# Shaping a nanobody against a nucleotidyltransferase

A phenylalanine flanked by two aspartates marked this site on a nucleotidyltransferase from an unclassified Actinomycetota bacterium. It lay in an acidic loop, beside a cluster of hydrophobic side chains.

Target sequence: MPDAQATELLRRASDAPQNSIRRKLLTAAAFASAGLEGAVLVSGAAVELHTGSYRPTDIDLVGHRKPDQARSLRELGFKKDGRRWLFSFDDEERLAIEVPGDSLGDFDTERPQVIDLAPGELAVISLNDLIMDRLLQATGEEPVAFDEAVRLGVAAYERIDWKKLEERAEHAVDDKSFAGKVLPDVLSRVRREAIRLLRG

Starting nanobody (VHH): QVQLVEYGGGSVQAGGYLRLSCVASGSTFRINVMGWYRQAPGKERELVASITRRGRTNYADSVKGRFTISRDNAKNTVYLQMNSLKPEDTAVYYCAAGRFSLRRPEYWGQGTQVTVSS

Folding the sequences together gives this model.
């Protein structure tokens, strides 16, 4: 029997505008309801939510796989495509969901924020943990991750705990890894660019 | 473009010990979690132990108290100390790595054989 909450969420997702964060959130919540325990939205879709700016990105969720996940998701209309699950809407938009892990790992320093979708809820990685993830990716000169961190800095400058990020970056230097050694510089550059864009 | 290379496999008698290591190279900034899977003949590959960049560990119940995972972030290396080895620990051991957890690792090593004889 299809998950009743997930069915309702997908019905509302079908009514939501094409290429909207609302459709992504409803689809993510449906996937989570049927397929995951402790689901948290991460990565690009979480950046889109915190910035209010649409991005053509996959949906990434972390969470523990429920028993019979594959059957439950297929009953709802999700189709497996390698490491991703796809959902196709009547207006021909397709959304992809990926589950890159079963937990937030080291990005759990703050409780996830919960959004109410009525019905159901969706947990989202905290702003401060999200920007730290983006900063670590940006240590490898990933233009997308750097841009996303700057966009978070512009959209949410006053909500970001810059002192906490600086302390985490300084502790990362102590592990002597390449990423740890360059992280303070990456953070400084992101903050500087965000300030520049806010003033300019 | 992450490469994982395992070292330290071999044969040992029951009750013995081995230490595995795995060195990551390439775009290692993509790695926050490292760990070990194993696959015994005719069985599914299973997660043995994982460790995050900050040192948080997780172990399969079958190895708790006998195996210890550790990591050296400066060398991008993860270690598995295997004590009190049993014949059922016989498997190919694979290094694995990912961004959040090792439920579906993004990167795999080629594996190293561990054989525990009675």
């Amino acid at each position: 029997m299809p998950d009743a909450q997930a069915t309702e969420l997908l019905r509302r997702a079908s009514d939501a505008p094409q290429n909207s964060i609302r459709r992504k959130l409803l689809t993510a919540a449906a996937f989570a309801s049927a397929g995951l325990e402790g689901a948290v939205l991460v990565s690009g879709a979480a950046v889109e939510l915190h910035t209010g700016s649409y991005r053509p990105t996959d949906i990434d969720l972390v969470g523990h796989r429920k028993p019979d996940q594959a059957r439950s998701l297929r009953e709802l209309g999700f189709k497996k495509d390698g490491r991703r699950w796809l959902f196709s809407f009547d207006d021909e938009e397709r959304l992809a969901i990926e589950v890159p892990g079963d937990s937030l790992g080291d990005f759990d320093t703050e409780r996830p924020q919960v959004i109410d979708l009525a019905p159901g809820e969706l947990a989202v990685i905290s702003l401060n943990d999200l920007i730290m993830d983006r900063l670590l990716q940006a240590t490898g000169e990933e233009p997308v991750a750097f841009d996303e961190a700057v966009r978070l800095g512009v959209a949410a400058y006053e909500r970001i705990d810059w002192k906490k990020l600086e302390e985490r970056a300084e502790h990362a230097v102590d592990d002597k890894s390449f990423a740890g050694k360059v992280l303070p510089d990456v953070l400084s550059r992101v903050r500087r660019e965000a300030i520049r864009l806010l003033r300019g | 473009q992450v490469q994982l290379v395992e070292y330290g496999g071999g044969s040992v008698q029951a009750g013995g010990y081995l230490r595995l290591s795995c060195v990551a190279s390439g775009s290692t900034f993509r790695i926050n979690v490292m760990g070990w899977y194993r696959q015994a003949p005719g069985k599914e590959r299973e997660l043995v132990a994982s460790i995050t960049r900050r040192g948080r560990t997780n172990y399969a119940d079958s190895v708790k108290g006998r195996f210890t995972i550790s990591r050296d972030n400066a060398k991008n290396t993860v270690y598995l100390q295997m004590n009190s080895l049993k014949p059922e620990d016989t498997a190919v051991y694979y290094c694995a790595a990912g961004r959040f957890s090792l439920r579906r690792p993004e990167y795999w090593g080629q594996g190293t054989q561990v054989t525990v004889s009675s």

All structures and binding outcomes here were computed predictions, with nothing measured. Residues are numbered sequentially along each chain, without an antibody numbering scheme.

That target phenylalanine, Phe107, touched the binder's Asn32 and Phe100, in the first and third of its three binding loops (CDR1 to CDR3). CDR2 lay against target Gly105, Asp106 and Asp108. In each round, a script mutated the template, meaning the best design so far.

## Round 1

Binder Phe100 to Trp and Glu106 to Asp both altered CDR3. Phe100 had rested on a hydrophobic patch of target Val42, Val62, Pro100, Leu104 and Phe107, while Glu106 had grazed target Arg83. The variant was predicted to bind more weakly and was dropped.

Trp100 kept the patch and reached target Ile125 and Asp133, whereas binder Asp106 found no lasting partner. Elsewhere, binder Arg99 gained a salt bridge to target Asp133, and binder Asn73 lost its hydrogen bond to target Asp175. The larger ring may have shifted the fit, though neither mutation was isolated here.

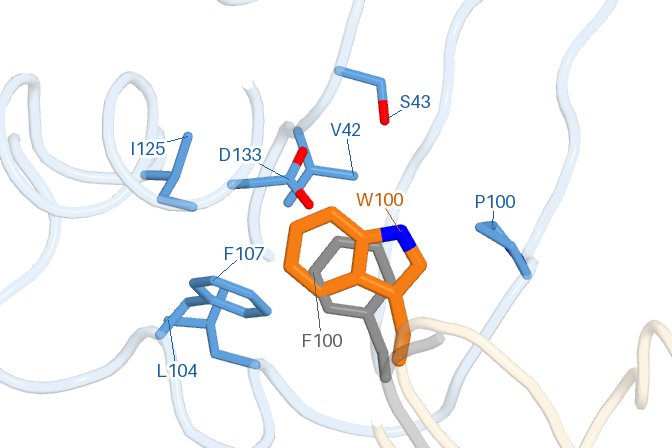
Binder Phe100 (gray) to Trp (orange), with target residues including Phe107, Ile125 and Asp133 in blue. The close-ups each come from a single predicted structure, whose polar contacts are dashed; the text follows the consensus of the predictions, so the two can differ.

## Round 2

In the binder's CDR3, Arg103 to His was paired with Glu106 to Asp. Arg103 had leaned on target Asp102, close to the target's like-charged Arg65, and Glu106 had brushed target Arg83. The pair was expected to help, and both mutations entered the template.

His103 kept the Asp102 contact, and binder Asp106 formed a salt bridge with Arg83. A mostly neutral histidine probably eased repulsion, but its contribution could not be separated from the aspartate's.

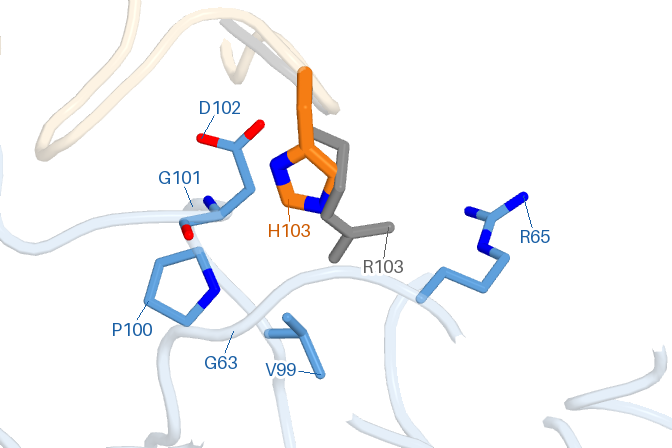
Binder Arg103 to His, beside target Arg65 and Asp102.

## Round 3

Binder Phe29 to Asp, in CDR1, came with Arg104 to Ser, in CDR3. Phe29 had covered target Gln137, Gly140 and Glu142. Arg104 had hydrogen-bonded through its backbone to target Arg83, with its charge near the target's Arg65, Lys80 and Arg83. Predicted binding was about the same, so the template stayed.

Asp29 touched only Gly140, while Ser104 kept the backbone bond and added a side-chain bond to Arg83. A loss in one loop may have offset a gain in the other.

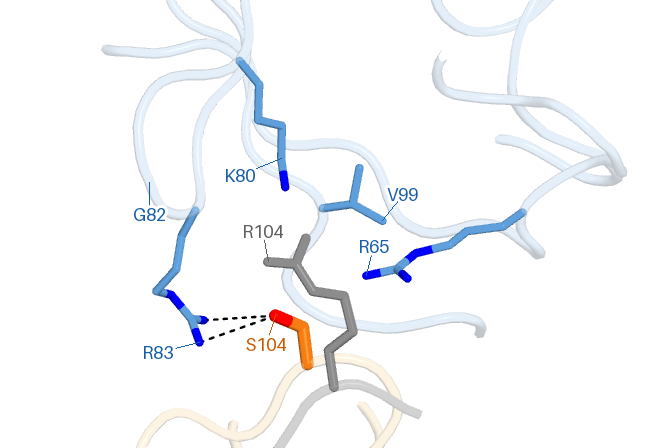
Binder Arg104 to Ser, near target Arg65, Lys80 and Arg83.

## Round 4

The binder's mutations were Arg56 to Phe and Phe100 to Tyr. Arg56, in CDR2, had made a hydrogen bond to the backbone of target Gly105 and a salt bridge with target Asp108; Phe100 had occupied the hydrophobic patch. Together they were expected to hurt, and neither was kept.

Phe56 made no stable contact. Tyr100 held the patch and hydrogen-bonded to target Ser43 and Asp133, but binder Asn32 left target Phe107. Losing the arginine's bonds or burying a hydroxyl could each have been costly.

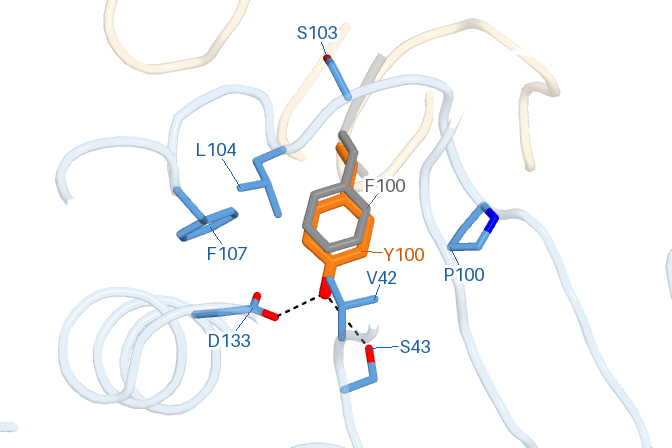
Binder Phe100 to Tyr, among target Ser43, Phe107 and Asp133.

## Round 5

Binder Arg99 to Asn and Ser101 to Glu changed both neighbors of Phe100. Arg99 had formed a salt bridge with target Asp60 and touched target Pro100, while Ser101 had hydrogen-bonded to the backbone and side chain of target Asp102. This design was predicted to bind much more weakly and was discarded.

It could not be placed reliably on the target. Plausibly, the lost salt bridge and a new negative charge beside Asp102 both contributed.

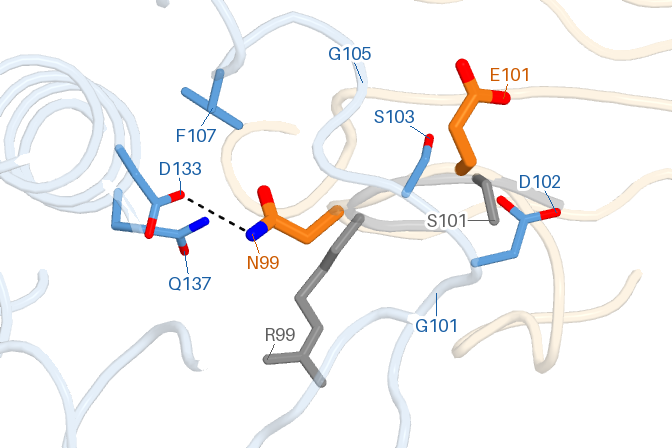
Binder Ser101 to Glu and Arg99 to Asn, with target Asp102, Phe107 and Asp133.

## Round 6

Two binder arginines changed: Arg30 to Asn in CDR1 and Arg53 to Ala in CDR2. Arg30 had paired its charge with target Glu142, and Arg53's backbone had hydrogen-bonded to target Asp106. The mutations were expected to hurt badly, leaving the template unchanged.

Ala53 preserved the backbone bond, but Asn30 traded the salt bridge for a hydrogen bond to target Gln137. Binder Phe29 slid toward target Thr139, Phe178 and Ala179, and binder Asn32 lost target Phe107. This suggested that the salt bridge had positioned CDR1, although Ala53 could have shared the blame.

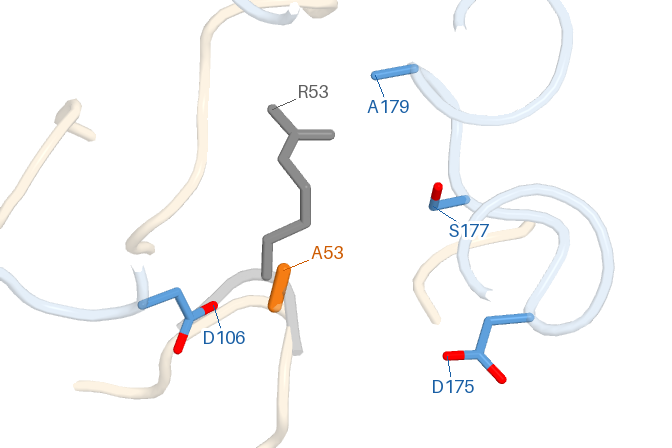
Binder Arg53 to Ala, near target Asp106, Asp175 and Ser177.

## Round 7

Binder Phe100 to Ser and Ser101 to Glu replaced the ring on the hydrophobic patch and the serine bonded to target Asp102. The result was predicted to bind far more weakly and was set aside.

No dependable bound arrangement emerged. Serine offers little hydrophobic surface and glutamate could repel Asp102, so either mutation might have been responsible.

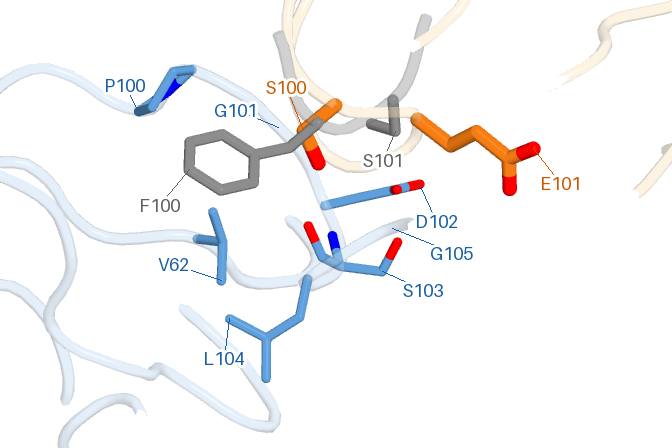
Binder Phe100 to Ser and Ser101 to Glu, overlaid on the template's pose near target Pro100, Asp102 and Leu104.

## Round 8

Binder Arg104 to Ser returned alone. The arginine had sat near target Arg65, Lys80 and Arg83, with a backbone hydrogen bond to Arg83. The variant was predicted to bind more tightly and became the template.

Ser104 kept that bond and added no contact, so the gain probably came from removing a positive charge from positive surroundings. It also suggested that Asp29 had masked this benefit in round 3.

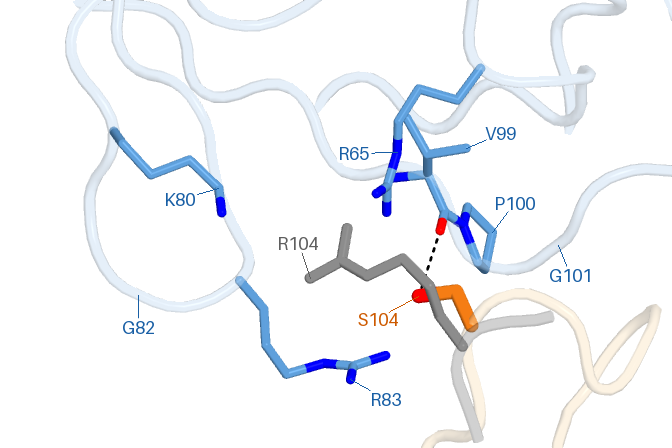
Binder Arg104 to Ser, with target Arg65, Lys80, Arg83 and Val99.

## Round 9

Binder Arg54 to His accompanied Phe100 to Ile. Arg54, in CDR2, had lain against target Asp106 and bonded to it through its own backbone, near the target's like-charged Arg168. Phe100 had covered the hydrophobic patch. The combination was expected to hurt greatly and was rejected.

Its placement was too uncertain to read contacts from. Short, branched isoleucine may have been a poor substitute for a flat ring, but the histidine's role remained unknown.

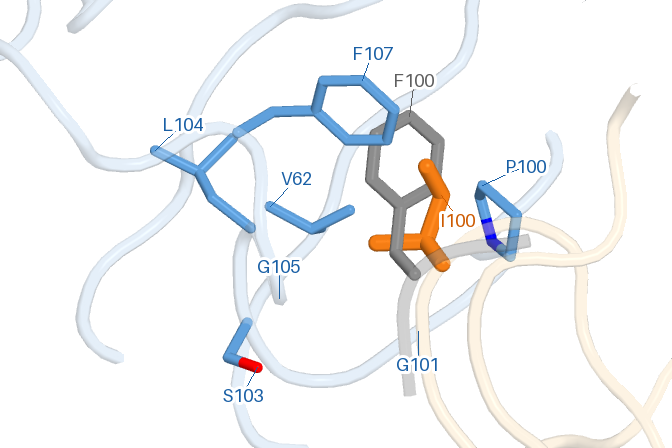
Binder Phe100 to Ile, overlaid on the template's pose beside target Val62, Leu104 and Phe107.

## Round 10

Binder Phe100 to Trp was tried alone, enlarging the ring on the hydrophobic patch. This design was predicted to bind more weakly, so phenylalanine stayed.

Trp100 again kept the original contacts and added target Ile125 and Asp133, so lost contacts did not explain the result. Perhaps the bulkier ring crowded the site or shielded charged Asp133 from water; tyrosine had reached the same aspartate in round 4.

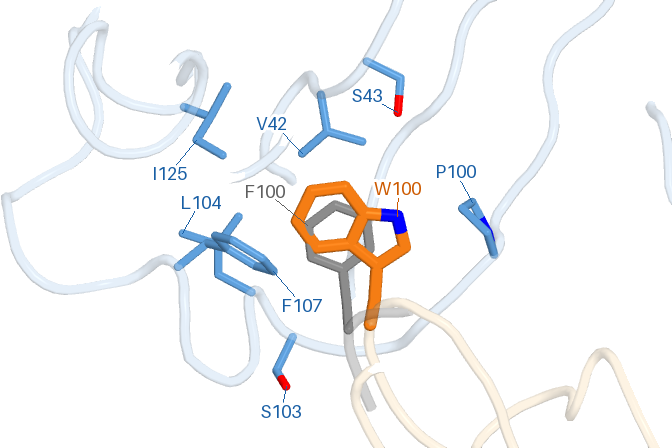
Binder Phe100 to Trp, among target Val42, Leu104, Phe107 and Ile125.

## Round 11

Binder Arg54 to Tyr and Phe100 to Leu altered the residues resting on target Asp106 and the hydrophobic patch, respectively. The pair was expected to hurt severely and was not carried forward.

The model gave no trustworthy complex. As with isoleucine, losing the aromatic ring was a plausible cause, but both variants had also lost Arg54.

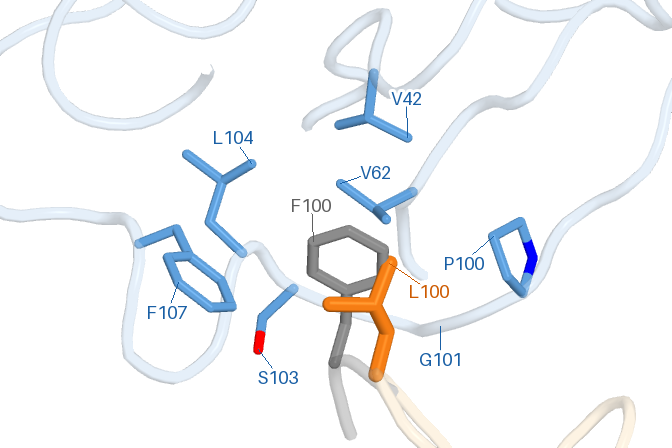
Binder Phe100 to Leu, with target Val42, Val62 and Phe107.

## Round 12

Binder Phe29 to Tyr added a hydroxyl to the CDR1 ring lying across target Gln137, Gly140 and Glu142. It was expected to make little difference, and the template kept Phe29.

Tyr29 still touched Gly140 and Glu142 and gained a hydrogen bond to Glu142, but lost Gln137. The exchange appeared to be roughly even.

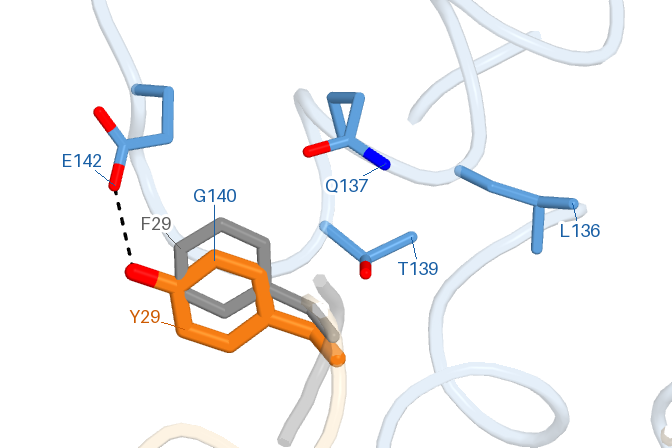
Binder Phe29 to Tyr, beside target Gln137, Gly140 and Glu142.

## Round 13

Binder Ser104 to Ile changed a residue whose backbone had hydrogen-bonded to target Arg83. The variant was predicted to bind much more weakly, and serine remained.

Ile104 lost that bond and only skimmed target Arg83, Val99 and Pro100. Isoleucine branches close to the backbone, which may have kept the loop from settling against the target.

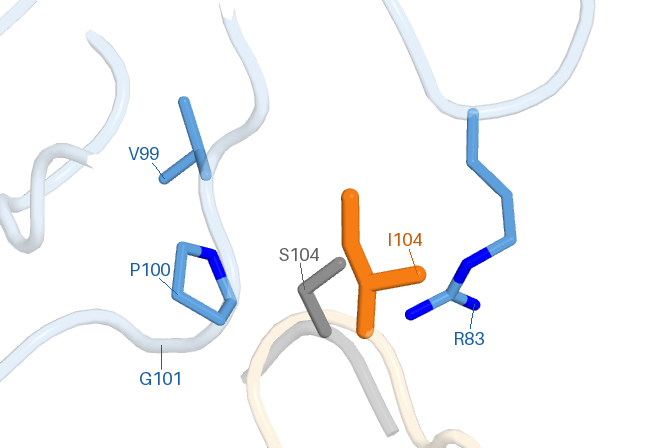
Binder Ser104 to Ile, near target Arg83, Val99 and Pro100.

## Round 14

Binder Phe100 to Leu, on the hydrophobic patch, was now the sole mutation. It was expected to hurt greatly and was discarded.

Even with binder Arg54 intact, no convincing binding mode appeared, so leucine alone could account for round 11. Hydrophobicity was apparently insufficient without the reach and flat face of a ring.

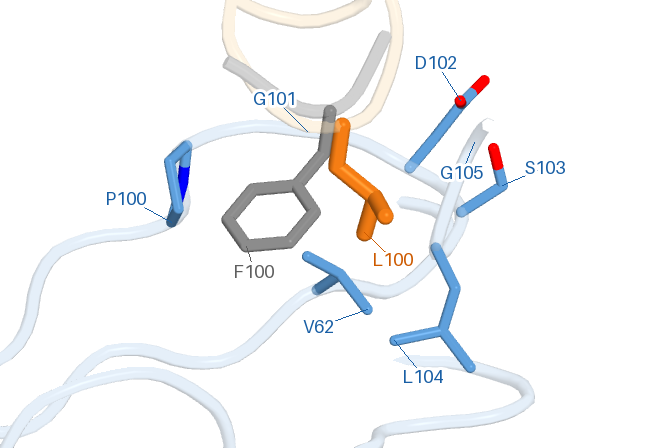
Binder Phe100 to Leu, overlaid on the template's pose near target Val62, Pro100 and Leu104.

## Round 15

Binder Ser101 to Ile replaced a side chain that had touched target Gly101 and hydrogen-bonded to target Asp102. The design was predicted to bind far more weakly, so the template stood.

Its position on the target was unresolved. Isoleucine has no hydroxyl to make those bonds and was probably too bulky to sit so near the target's backbone.

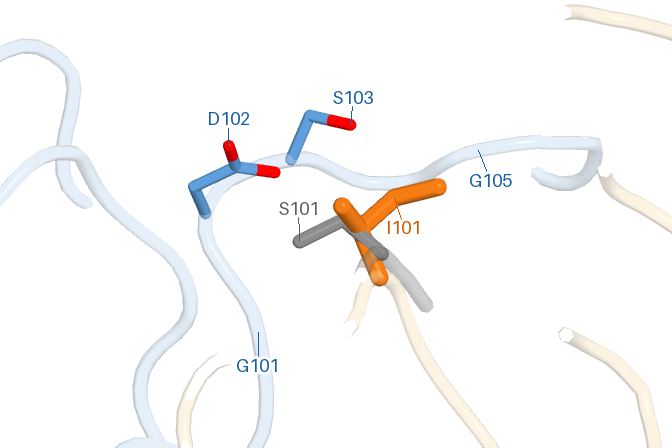
Binder Ser101 to Ile, beside target Gly101 and Asp102.

## Round 16

Binder His103 to Ser revisited the CDR3 position resting against target Asp102. This variant was predicted to bind more tightly and took over as the template.

Ser103 kept the contact and added a hydrogen bond to the backbone of Asp102. That bond likely explained the gain, which came even though binder Arg99 now lay near the target's like-charged Arg83.

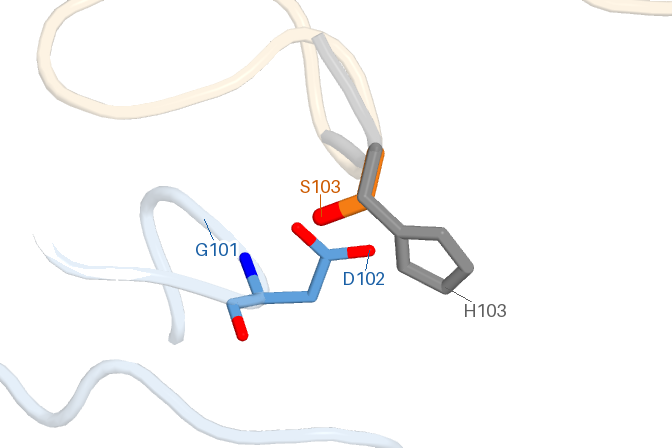
Binder His103 to Ser, with target Gly101 and Asp102.

## Round 17

Binder Arg53 to Met was combined with Ser101 to Lys. Arg53's backbone had hydrogen-bonded to target Asp106, and Ser101 had bonded to target Asp102. The mutations were expected to hurt badly, and both were dropped.

The complex could not be modelled with confidence. Lysine's charge complements aspartate, but its length may have been ill suited to a spot where glutamate and isoleucine variants had also fared poorly. Methionine's effect was not isolated.

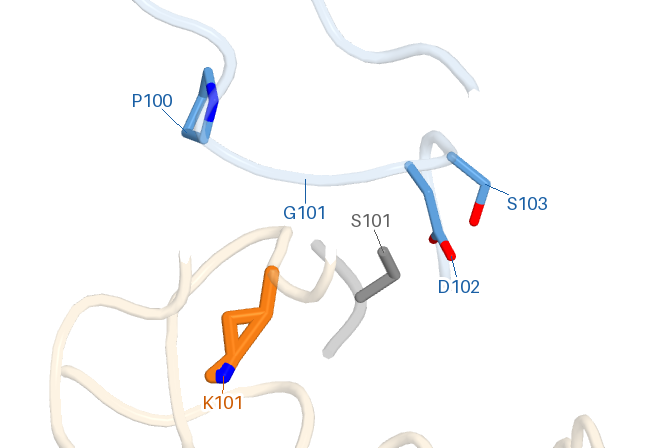
Binder Ser101 to Lys, near target Pro100, Gly101 and Asp102.

## Round 18

Binder Ser104 to Ile was repeated on the newer template, where serine had hydrogen-bonded to target Arg83 through both backbone and side chain, and to the backbone of target Val99. The variant was predicted to bind more weakly and was not kept.

Ile104 rested against target Arg65 and Val99 but made none of those bonds. Nonpolar contact apparently could not repay their loss.

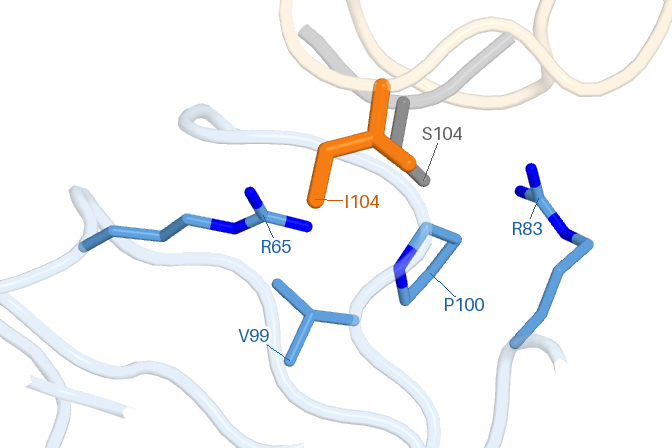
Binder Ser104 to Ile, among target Arg65, Arg83 and Val99.

## What the predictions favored

The best design came from round 16: QVQLVEYGGGSVQAGGYLRLSCVASGSTFRINVMGWYRQAPGKERELVASITRRGRTNYADSVKGRFTISRDNAKNTVYLQMNSLKPEDTAVYYCAAGRFSLSSPDYWGQGTQVTVSS

It carried Arg103 to Ser, Arg104 to Ser and Glu106 to Asp, all in CDR3. Its interface was modelled confidently, and it was predicted to bind much more tightly than the starting nanobody.

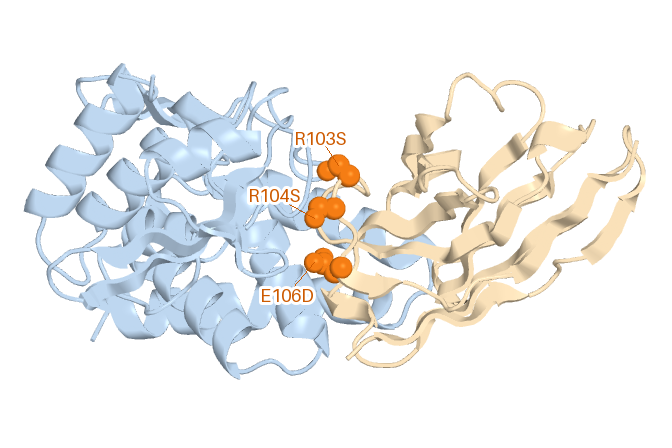
The final complex, with the target pale blue, the binder pale orange and the mutated binder side chains Ser103, Ser104 and Asp106 as orange spheres.

At the center of the interface, the predictions favored binder Phe100 on the hydrophobic patch and a small, hydrogen-bonding Ser101 against target Asp102. Every variant that altered either fared worse. Serine also suited binder positions 103 and 104, near the target's basic residues. Binder Asp106 paired with target Arg83, though its benefit was never isolated.

Around this center, an aromatic ring, Phe or Tyr, suited binder position 29. Binder Arg30 paired with target Glu142, binder Arg56 with target Asp108, and binder Arg99 with target Asp60 and Glu98. These arginines seemed worth keeping, although each was replaced only alongside another mutation. The backbone of binder residues 53 and 54 held target Asp106.

In the binder, the predictions argued against larger rings or nonaromatic side chains at 100, bulk at 101, arginine at 104 and probably 103, and isoleucine at 104.